Researcher: The target is a DUF2528 family protein from Serratia: MNTIKWYDIIWEAHEDSPVLTVEIDPAVCTLDTLFGINDAFDHADERLAENDGDLLLTVLKMLGAHCFRQAMNDDWLQAGLYDQFRHGHVDGWPPLDGSCGITIINCDAPSIHYSEMHVSEVAR

The starting antibody Fv is: VH: QVQLVQSGAEVKKPGASVKVSCKASGYTFKVYRMHWVRQAPGQGLEWMGETIDLIGLITYNEKFKGKATMTRDTSTSTAYMELSSLRSEDTAVYYCTIKISGSKERDYWGQGTLVTVSS VL: DIVMTQTPLSLSVTPGQPASISCRSSQSLLFFGINNGLEWYLQKPGQSPKLLIYKRSNRYSGVPDRFSGSGSGTDFTLKISRVEAEDVGVYYCFQTLHSPYTFGQGTKLEIK

Predicted starting complex, target first:
Amino acid sequence: MNTIKWYDIIWEAHEDSPVLTVEIDPAVCTLDTLFGINDAFDHADERLAENDGDLLLTVLKMLGAHCFRQAMNDDWLQAGLYDQFRHGHVDGWPPLDGSCGITIINCDAPSIHYSEMHVSEVAR
Amino acid sequence: QVQLVQSGAEVKKPGASVKVSCKASGYTFKVYRMHWVRQAPGQGLEWMGETIDLIGLITYNEKFKGKATMTRDTSTSTAYMELSSLRSEDTAVYYCTIKISGSKERDYWGQGTLVTVSS
Amino acid sequence: DIVMTQTPLSLSVTPGQPASISCRSSQSLLFFGINNGLEWYLQKPGQSPKLLIYKRSNRYSGVPDRFSGSGSGTDFTLKISRVEAEDVGVYYCFQTLHSPYTFGQGTKLEIK
Repeated sequence: MNTIKWYDIIWEAHEDSPVLTVEIDPAVCTLDTLFGINDAFDHADERLAENDGDLLLTVLKMLGAHCFRQAMNDDWLQAGLYDQFRHGHVDGWPPLDGSCGITIINCDAPSIHYSEMHVSEVAR
Repeated sequence: QVQLVQSGAEVKKPGASVKVSCKASGYTFKVYRMHWVRQAPGQGLEWMGETIDLIGLITYNEKFKGKATMTRDTSTSTAYMELSSLRSEDTAVYYCTIKISGSKERDYWGQGTLVTVSS
Repeated sequence: DIVMTQTPLSLSVTPGQPASISCRSSQSLLFFGINNGLEWYLQKPGQSPKLLIYKRSNRYSGVPDRFSGSGSGTDFTLKISRVEAEDVGVYYCFQTLHSPYTFGQGTKLEIK
């Protein structure tokens, strides 16, 4: 029997290393659900191969990328992001309120820092 | 270029078994989603099951559990489907097919293997 | 099991004229807003099936632009804008959302 687990998805390359924390209930978050999520987006088999067939790892990376992009672009607090998924308005993703075995616990709001920009001249 | 080459036609008596092979060549991608599909004479297509090499997953259509056994030999890049306790209604062409979702979609089919079950 | 129902089961078309094939599923094929689990195949006489349309509306490599797929949920359509002699064969819709995956019963296309 698999037990409920929490995972941190960390954007390590970002200066602030923002963290998304999720809860996974493997009794509900089935292999079929994870395949459905991965297959909903282009490059599904390439992503799965990059993670050596670890479907959960693959889907969690996809979730991290989506959540951080959304939190950064819309300047949303965790509650706003959580509400967006709860109402089933994100195509390709189930509600992330635990009803499908995936629950968003917390998401840092990453910032775009001016100082991280690099400028170089390129040939015309 | 990917090719799927299947074993030749078989004629079997009721109660026997048969093992159809499907050899993949020209393919080195890690994820290897293979489906087996049958087509009875003059009839439509019917999905029998799939295997996903990378995770060792095998999924059967419940209709064929106990009838079909899907296996593979990674050292020879060959997949097999064994049909047991053959009956006349098992007479069909059996196809293997590989589906790959990557930078572009790729779909490859074997040429089919006719299995005829008659007394 | 999801039943895929094609109409018509047989179609006779004058070359150059359009053709349309309907496929209905007994359950919705939406996966949280996406129709990714619907495909169309052509099986020409004496050949293995060949993919025409994947993810409902994307043409497979090498498929002429006279073929198009559309629909959502339970109702899907394959259209051929100008039928040619090489289009003869049996067309199948196929769902890959819910195991067991299921084909439609096929639509035979013939030239009048």

Modeller: All structures and binding changes here are computed predictions rather than measurements.

Researcher: Numbering each chain sequentially, with H: for heavy, L: for light and no prefix for the target, would one anticipate H:S103H to bind less well than the start?

Modeller: Yes, weaker binding is anticipated. In CDR-H3, H:S103 hydrogen-bonds through its backbone to E46. Histidine has no reliable placement, so crowding by its ring is only a possible explanation. The start remains the reference, our best design so far.

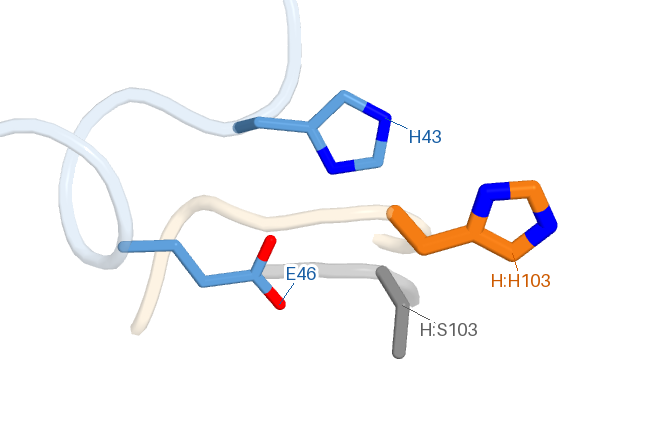
H:S103H beside H43 and E46, with the old side chain gray, the new one orange and target residues blue. Here and below, any dashes link polar atoms that lie close in one sampled model; the description keeps to bonds found in a majority of the models.

Researcher: Do H:I55V and L:F32L together reduce the binder's affinity?

Modeller: Yes, they sharply reduce predicted affinity. H:I55 in CDR-H2 rests against F35 and G53. L:F32 in CDR-L1 lies against W93, P94 and P95 and shares a backbone hydrogen bond with G92. Smaller side chains may cover these surfaces poorly, but the pose is uncertain and neither substitution is isolated.

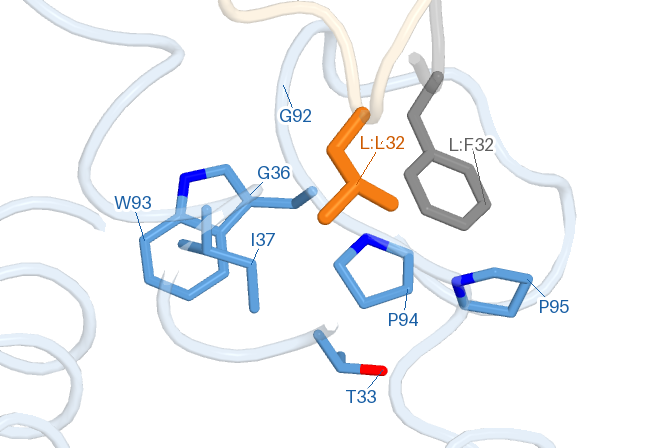
L:F32L overlaid on the reference pose, near G92, W93, P94 and P95.

Researcher: Does combining H:V31I, L:F32S and L:G33N reduce binding?

Modeller: Yes, modelled binding falls steeply. In the reference, H:V31 in CDR-H1 contacts D45 and A49, while L:G33 only grazes D91. Serine removes the L:F32 ring from the W93 loop, a plausible cost, though the new residues cannot be placed confidently and any could contribute.

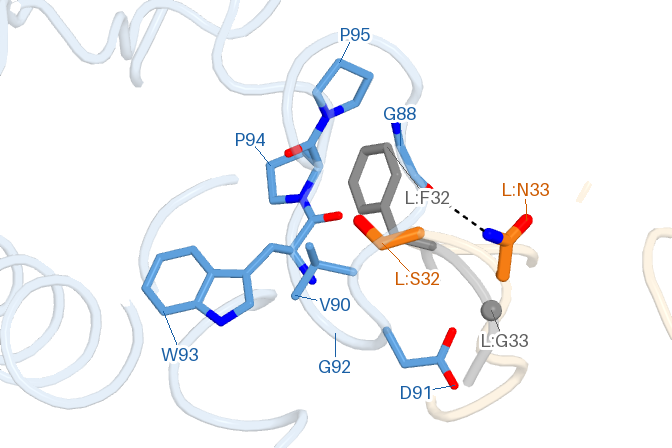
L:F32S and L:G33N near G88, D91, W93 and P94.

Researcher: Does binding get worse or better with H:R33S, H:L54T and L:N36D?

Modeller: Far worse, the prediction says. H:R33 forms salt bridges with D39 and D45 and leans on F35, H:L54 meets D52 and G53, and L:N36 hydrogen-bonds to the D39 backbone. The new geometry is unresolved, but removing a positive charge and adding a negative one probably suits this acidic surface badly.

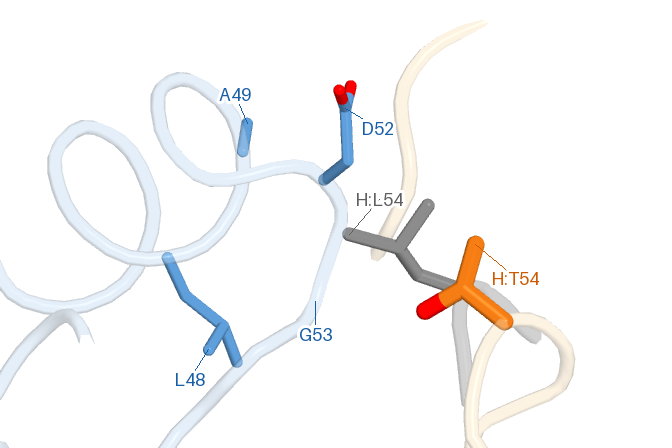
H:L54T overlaid on the reference pose, near L48, A49, D52 and G53.

Researcher: Would one anticipate the H:G102N design to bind less well than the reference?

Modeller: Yes, weaker binding is anticipated. H:G102 in CDR-H3 just brushes H43 and E46, and asparagine has no dependable pose, so contacts don't explain the loss. Glycine may permit a loop shape that asparagine disfavors.

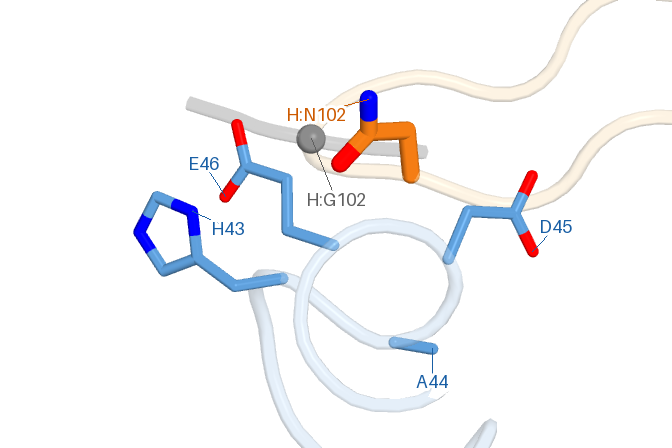
H:G102N beside H43, A44, D45 and E46.

Researcher: Does L:F31P reduce affinity for the target?

Modeller: Yes, predicted affinity drops greatly. The L:F31 ring in CDR-L1 covers G36, I37 and A40 on a target helix, where small side chains leave room for a broad ring. Proline's position is uncertain, but it probably forfeits that coverage and may distort the loop.

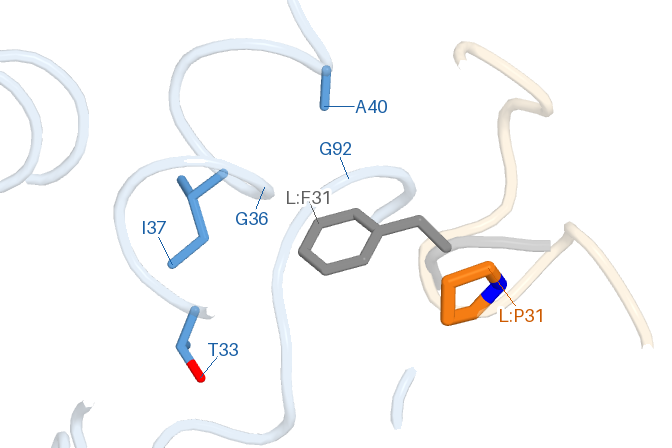
L:F31P overlaid on the reference pose, near G36, I37 and A40.

Researcher: Does H:S103P reduce binding?

Modeller: Yes, computed binding is much weaker. No trustworthy pose emerges, but proline lacks an amide hydrogen and restricts the backbone, which could disrupt the bond from H:S103 to E46. Alongside the histidine result, this suggests a preference for a small, adaptable residue.

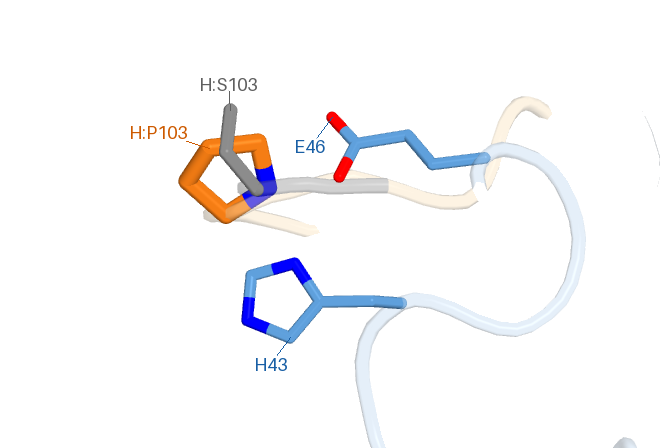
H:S103P overlaid on the reference pose, beside H43 and E46.

Researcher: Is binding worse or better with H:I100F and L:F32Y?

Modeller: Far better, by prediction, and this design becomes the reference. H:I100 in CDR-H3 hardly reaches D45, whereas phenylalanine settles against D45 and E46. L:Y32 keeps the backbone bond to G92 and the contacts with W93, P94 and P95, and now also presses against G92. Both rings plausibly fill the interface more fully, though their contributions can't be separated.

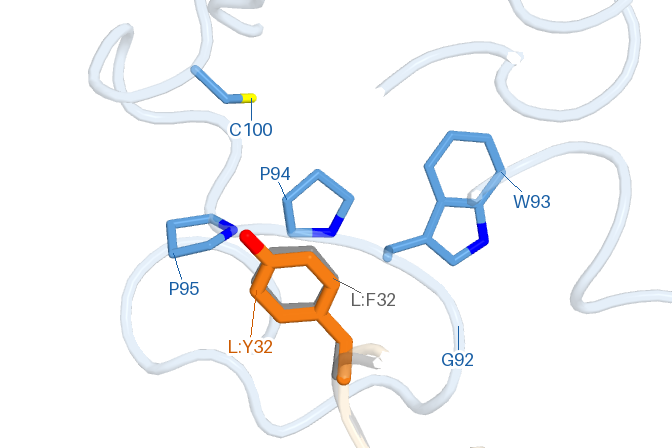
L:F32Y beside G92, W93, P94 and P95.

Researcher: Would one anticipate weaker binding from L:Y32N with L:I34W?

Modeller: Yes, much weaker binding is anticipated. Asparagine still contacts G92, W93 and P94 but loses P95 and the backbone bond to G92. Tryptophan keeps isoleucine's contacts with A40 and D91, adds F41 and G92, and hydrogen-bonds to the A40 backbone. L:K55 also gains a bond to the F41 backbone. Losing the tyrosine may outweigh these additions, although tryptophan could carry its own cost.

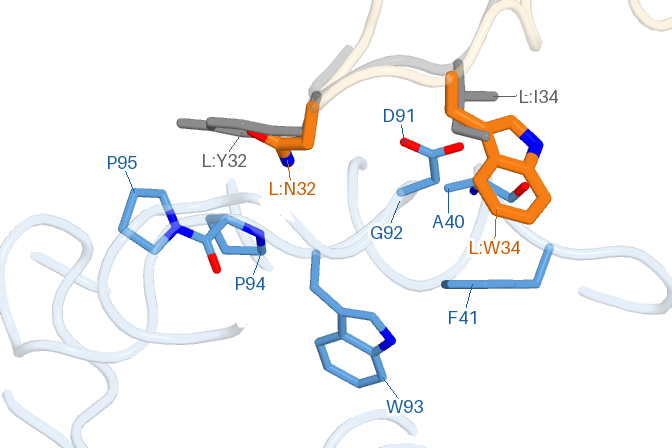
L:Y32N and L:I34W near A40, F41 and the stretch from D91 to P95.

Researcher: Does H:S101G reduce the binder's affinity?

Modeller: Yes, it reduces predicted affinity. The H:S101 backbone in CDR-H3 hydrogen-bonds with the backbones of A44, D45 and E46. Glycine loses that pairing, keeping only a separate bond to D45. H:S103 trades its E46 bond for contact with D42, and L:N36 loses a bond to the A40 backbone. Extra flexibility may let the loop shift.

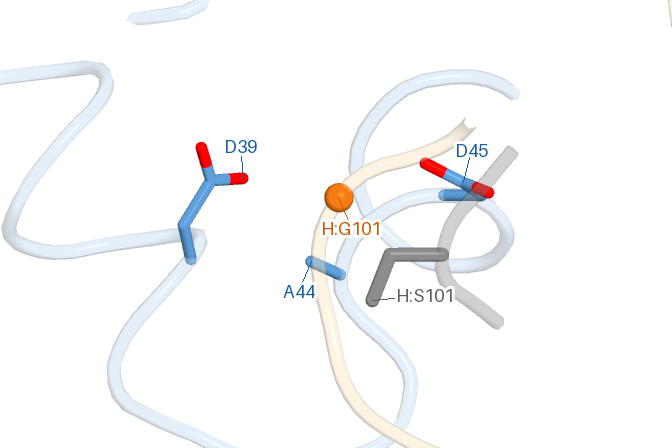
H:S101G near D39, A44 and D45, with the earlier binder overlaid on the new pose.

Researcher: Does combining H:R33Y, H:K99G and L:F31L reduce binding?

Modeller: Yes, a large reduction is expected. Tyrosine cannot reproduce the H:R33 salt bridges to D39 and D45, glycine removes a lysine at the fringe of D45, and leucine offers less surface to G36, I37 and A40. Lost charge and coverage are plausible causes, but the new arrangement is undetermined.

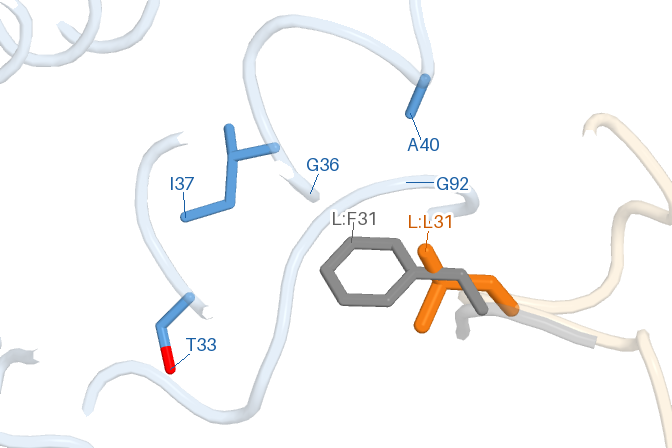
L:F31L overlaid on the reference pose, near G36, I37, A40 and G92.

Researcher: Can you tell me whether binding gets worse or better with L:G33K?

Modeller: Better, according to the prediction, so it joins the reference. Where glycine scarcely meets D91, lysine lies against it and hydrogen-bonds to the G88 backbone. Its length and positive charge probably suit the acidic residue in this target loop.

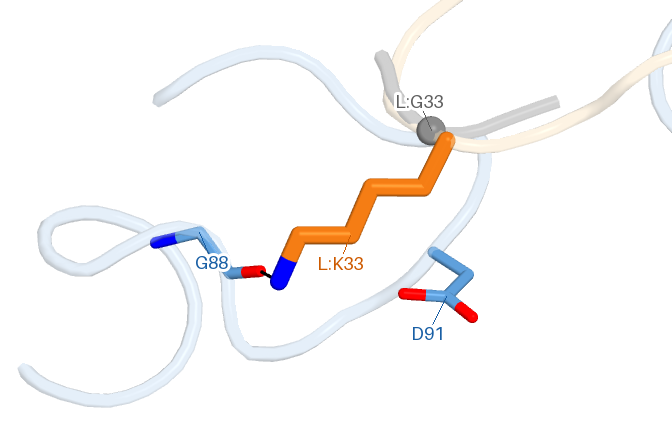
L:G33K beside G88 and D91.

Researcher: Would one anticipate H:V31T with H:R33E to bind less well than the reference?

Modeller: Yes, far weaker binding is anticipated. Threonine adds polarity where H:V31 touches A49, and glutamate reverses the charge facing D39 and D45. Neither is placed reliably, but repulsion is a reasonable inference. Every design replacing H:R33 fares much worse, though always with other substitutions present.

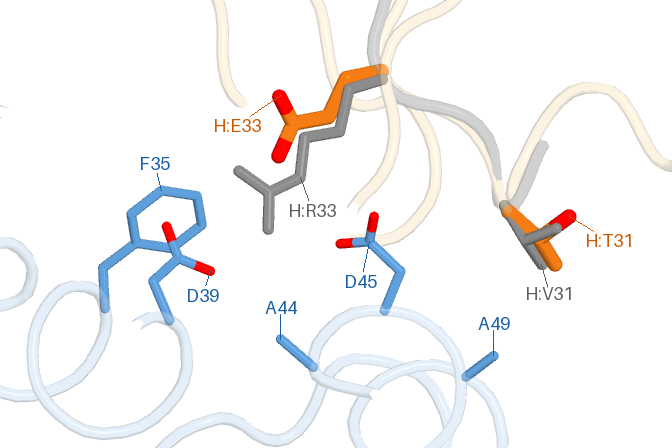
H:R33E and H:V31T overlaid on the reference pose, near F35, D39, D45 and A49.

Researcher: Do H:S101K, L:F31W and L:R56V together reduce affinity?

Modeller: No, they raise predicted affinity, and all are carried forward. H:K101 adds a salt bridge to D39 and lies along D45, keeping backbone bonds with A44 and D45 but not E46. L:W31 still covers G36 and I37, exchanges A40 for G92, and hydrogen-bonds to the G36 and G92 backbones. L:N36 loses its bond to D39. Neither arginine nor valine at L:56 in CDR-L2 makes lasting target contact. Lysine and tryptophan offer plausible explanations, but no substitution is isolated.

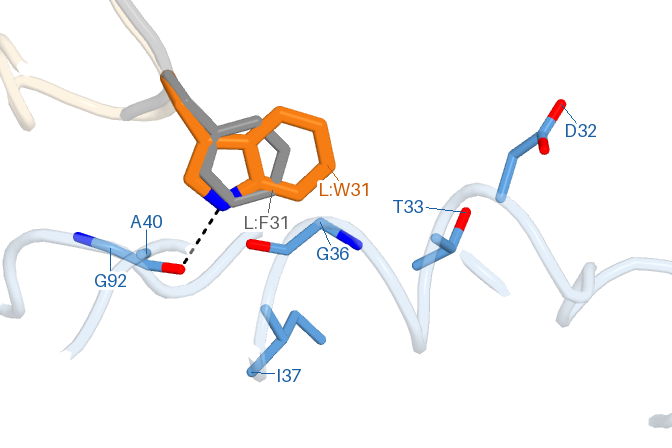
L:F31W beside G36, I37, A40 and G92.

Researcher: Which design is best overall?

Modeller: The one carrying H:I100F, H:S101K, L:F31W, L:F32Y, L:G33K and L:R56V. It has a confidently modelled interface and is predicted to bind far better than the start: VH: QVQLVQSGAEVKKPGASVKVSCKASGYTFKVYRMHWVRQAPGQGLEWMGETIDLIGLITYNEKFKGKATMTRDTSTSTAYMELSSLRSEDTAVYYCTIKFKGSKERDYWGQGTLVTVSS VL: DIVMTQTPLSLSVTPGQPASISCRSSQSLLWYKINNGLEWYLQKPGQSPKLLIYKVSNRYSGVPDRFSGSGSGTDFTLKISRVEAEDVGVYYCFQTLHSPYTFGQGTKLEIK

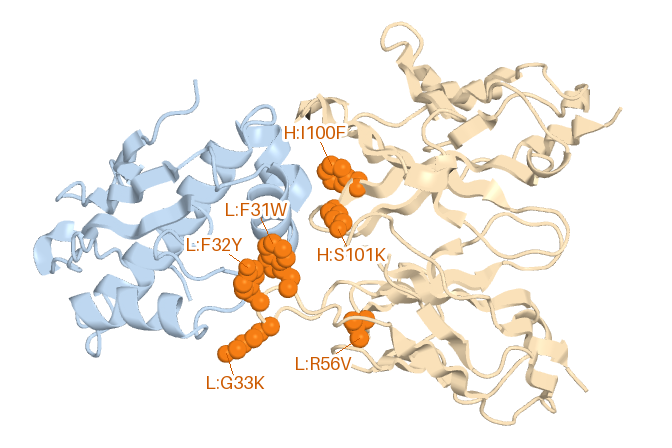
The final complex, with the target pale blue, the binder pale orange and side chains that differ from the start as orange spheres.

Researcher: What does this target want from a binder?

Modeller: The predictions favor positive side chains facing its aspartates: H:R33 at D39 and D45, H:K101 at D39, and L:K33 at D91, the only gain shown by a lone substitution. The unvaried H:K30 and L:K55 likewise pair with D52 and D42.

They also favor aromatic rings, with L:W31 on the G36 helix, L:Y32 along the W93 loop and H:F100 against D45 and E46. Aliphatic H:I52, H:L54 and H:I55 cover the patch around F35 and G53, while CDR-H3 supplies backbone hydrogen bonds, with H:G102 and H:S103 best retained.

They disfavor proline at L:31 or H:103 and glycine at H:101. On the less direct evidence of combined substitutions, they also disfavor giving up the ring at L:32 and removing or reversing positive charge near D39 and D45.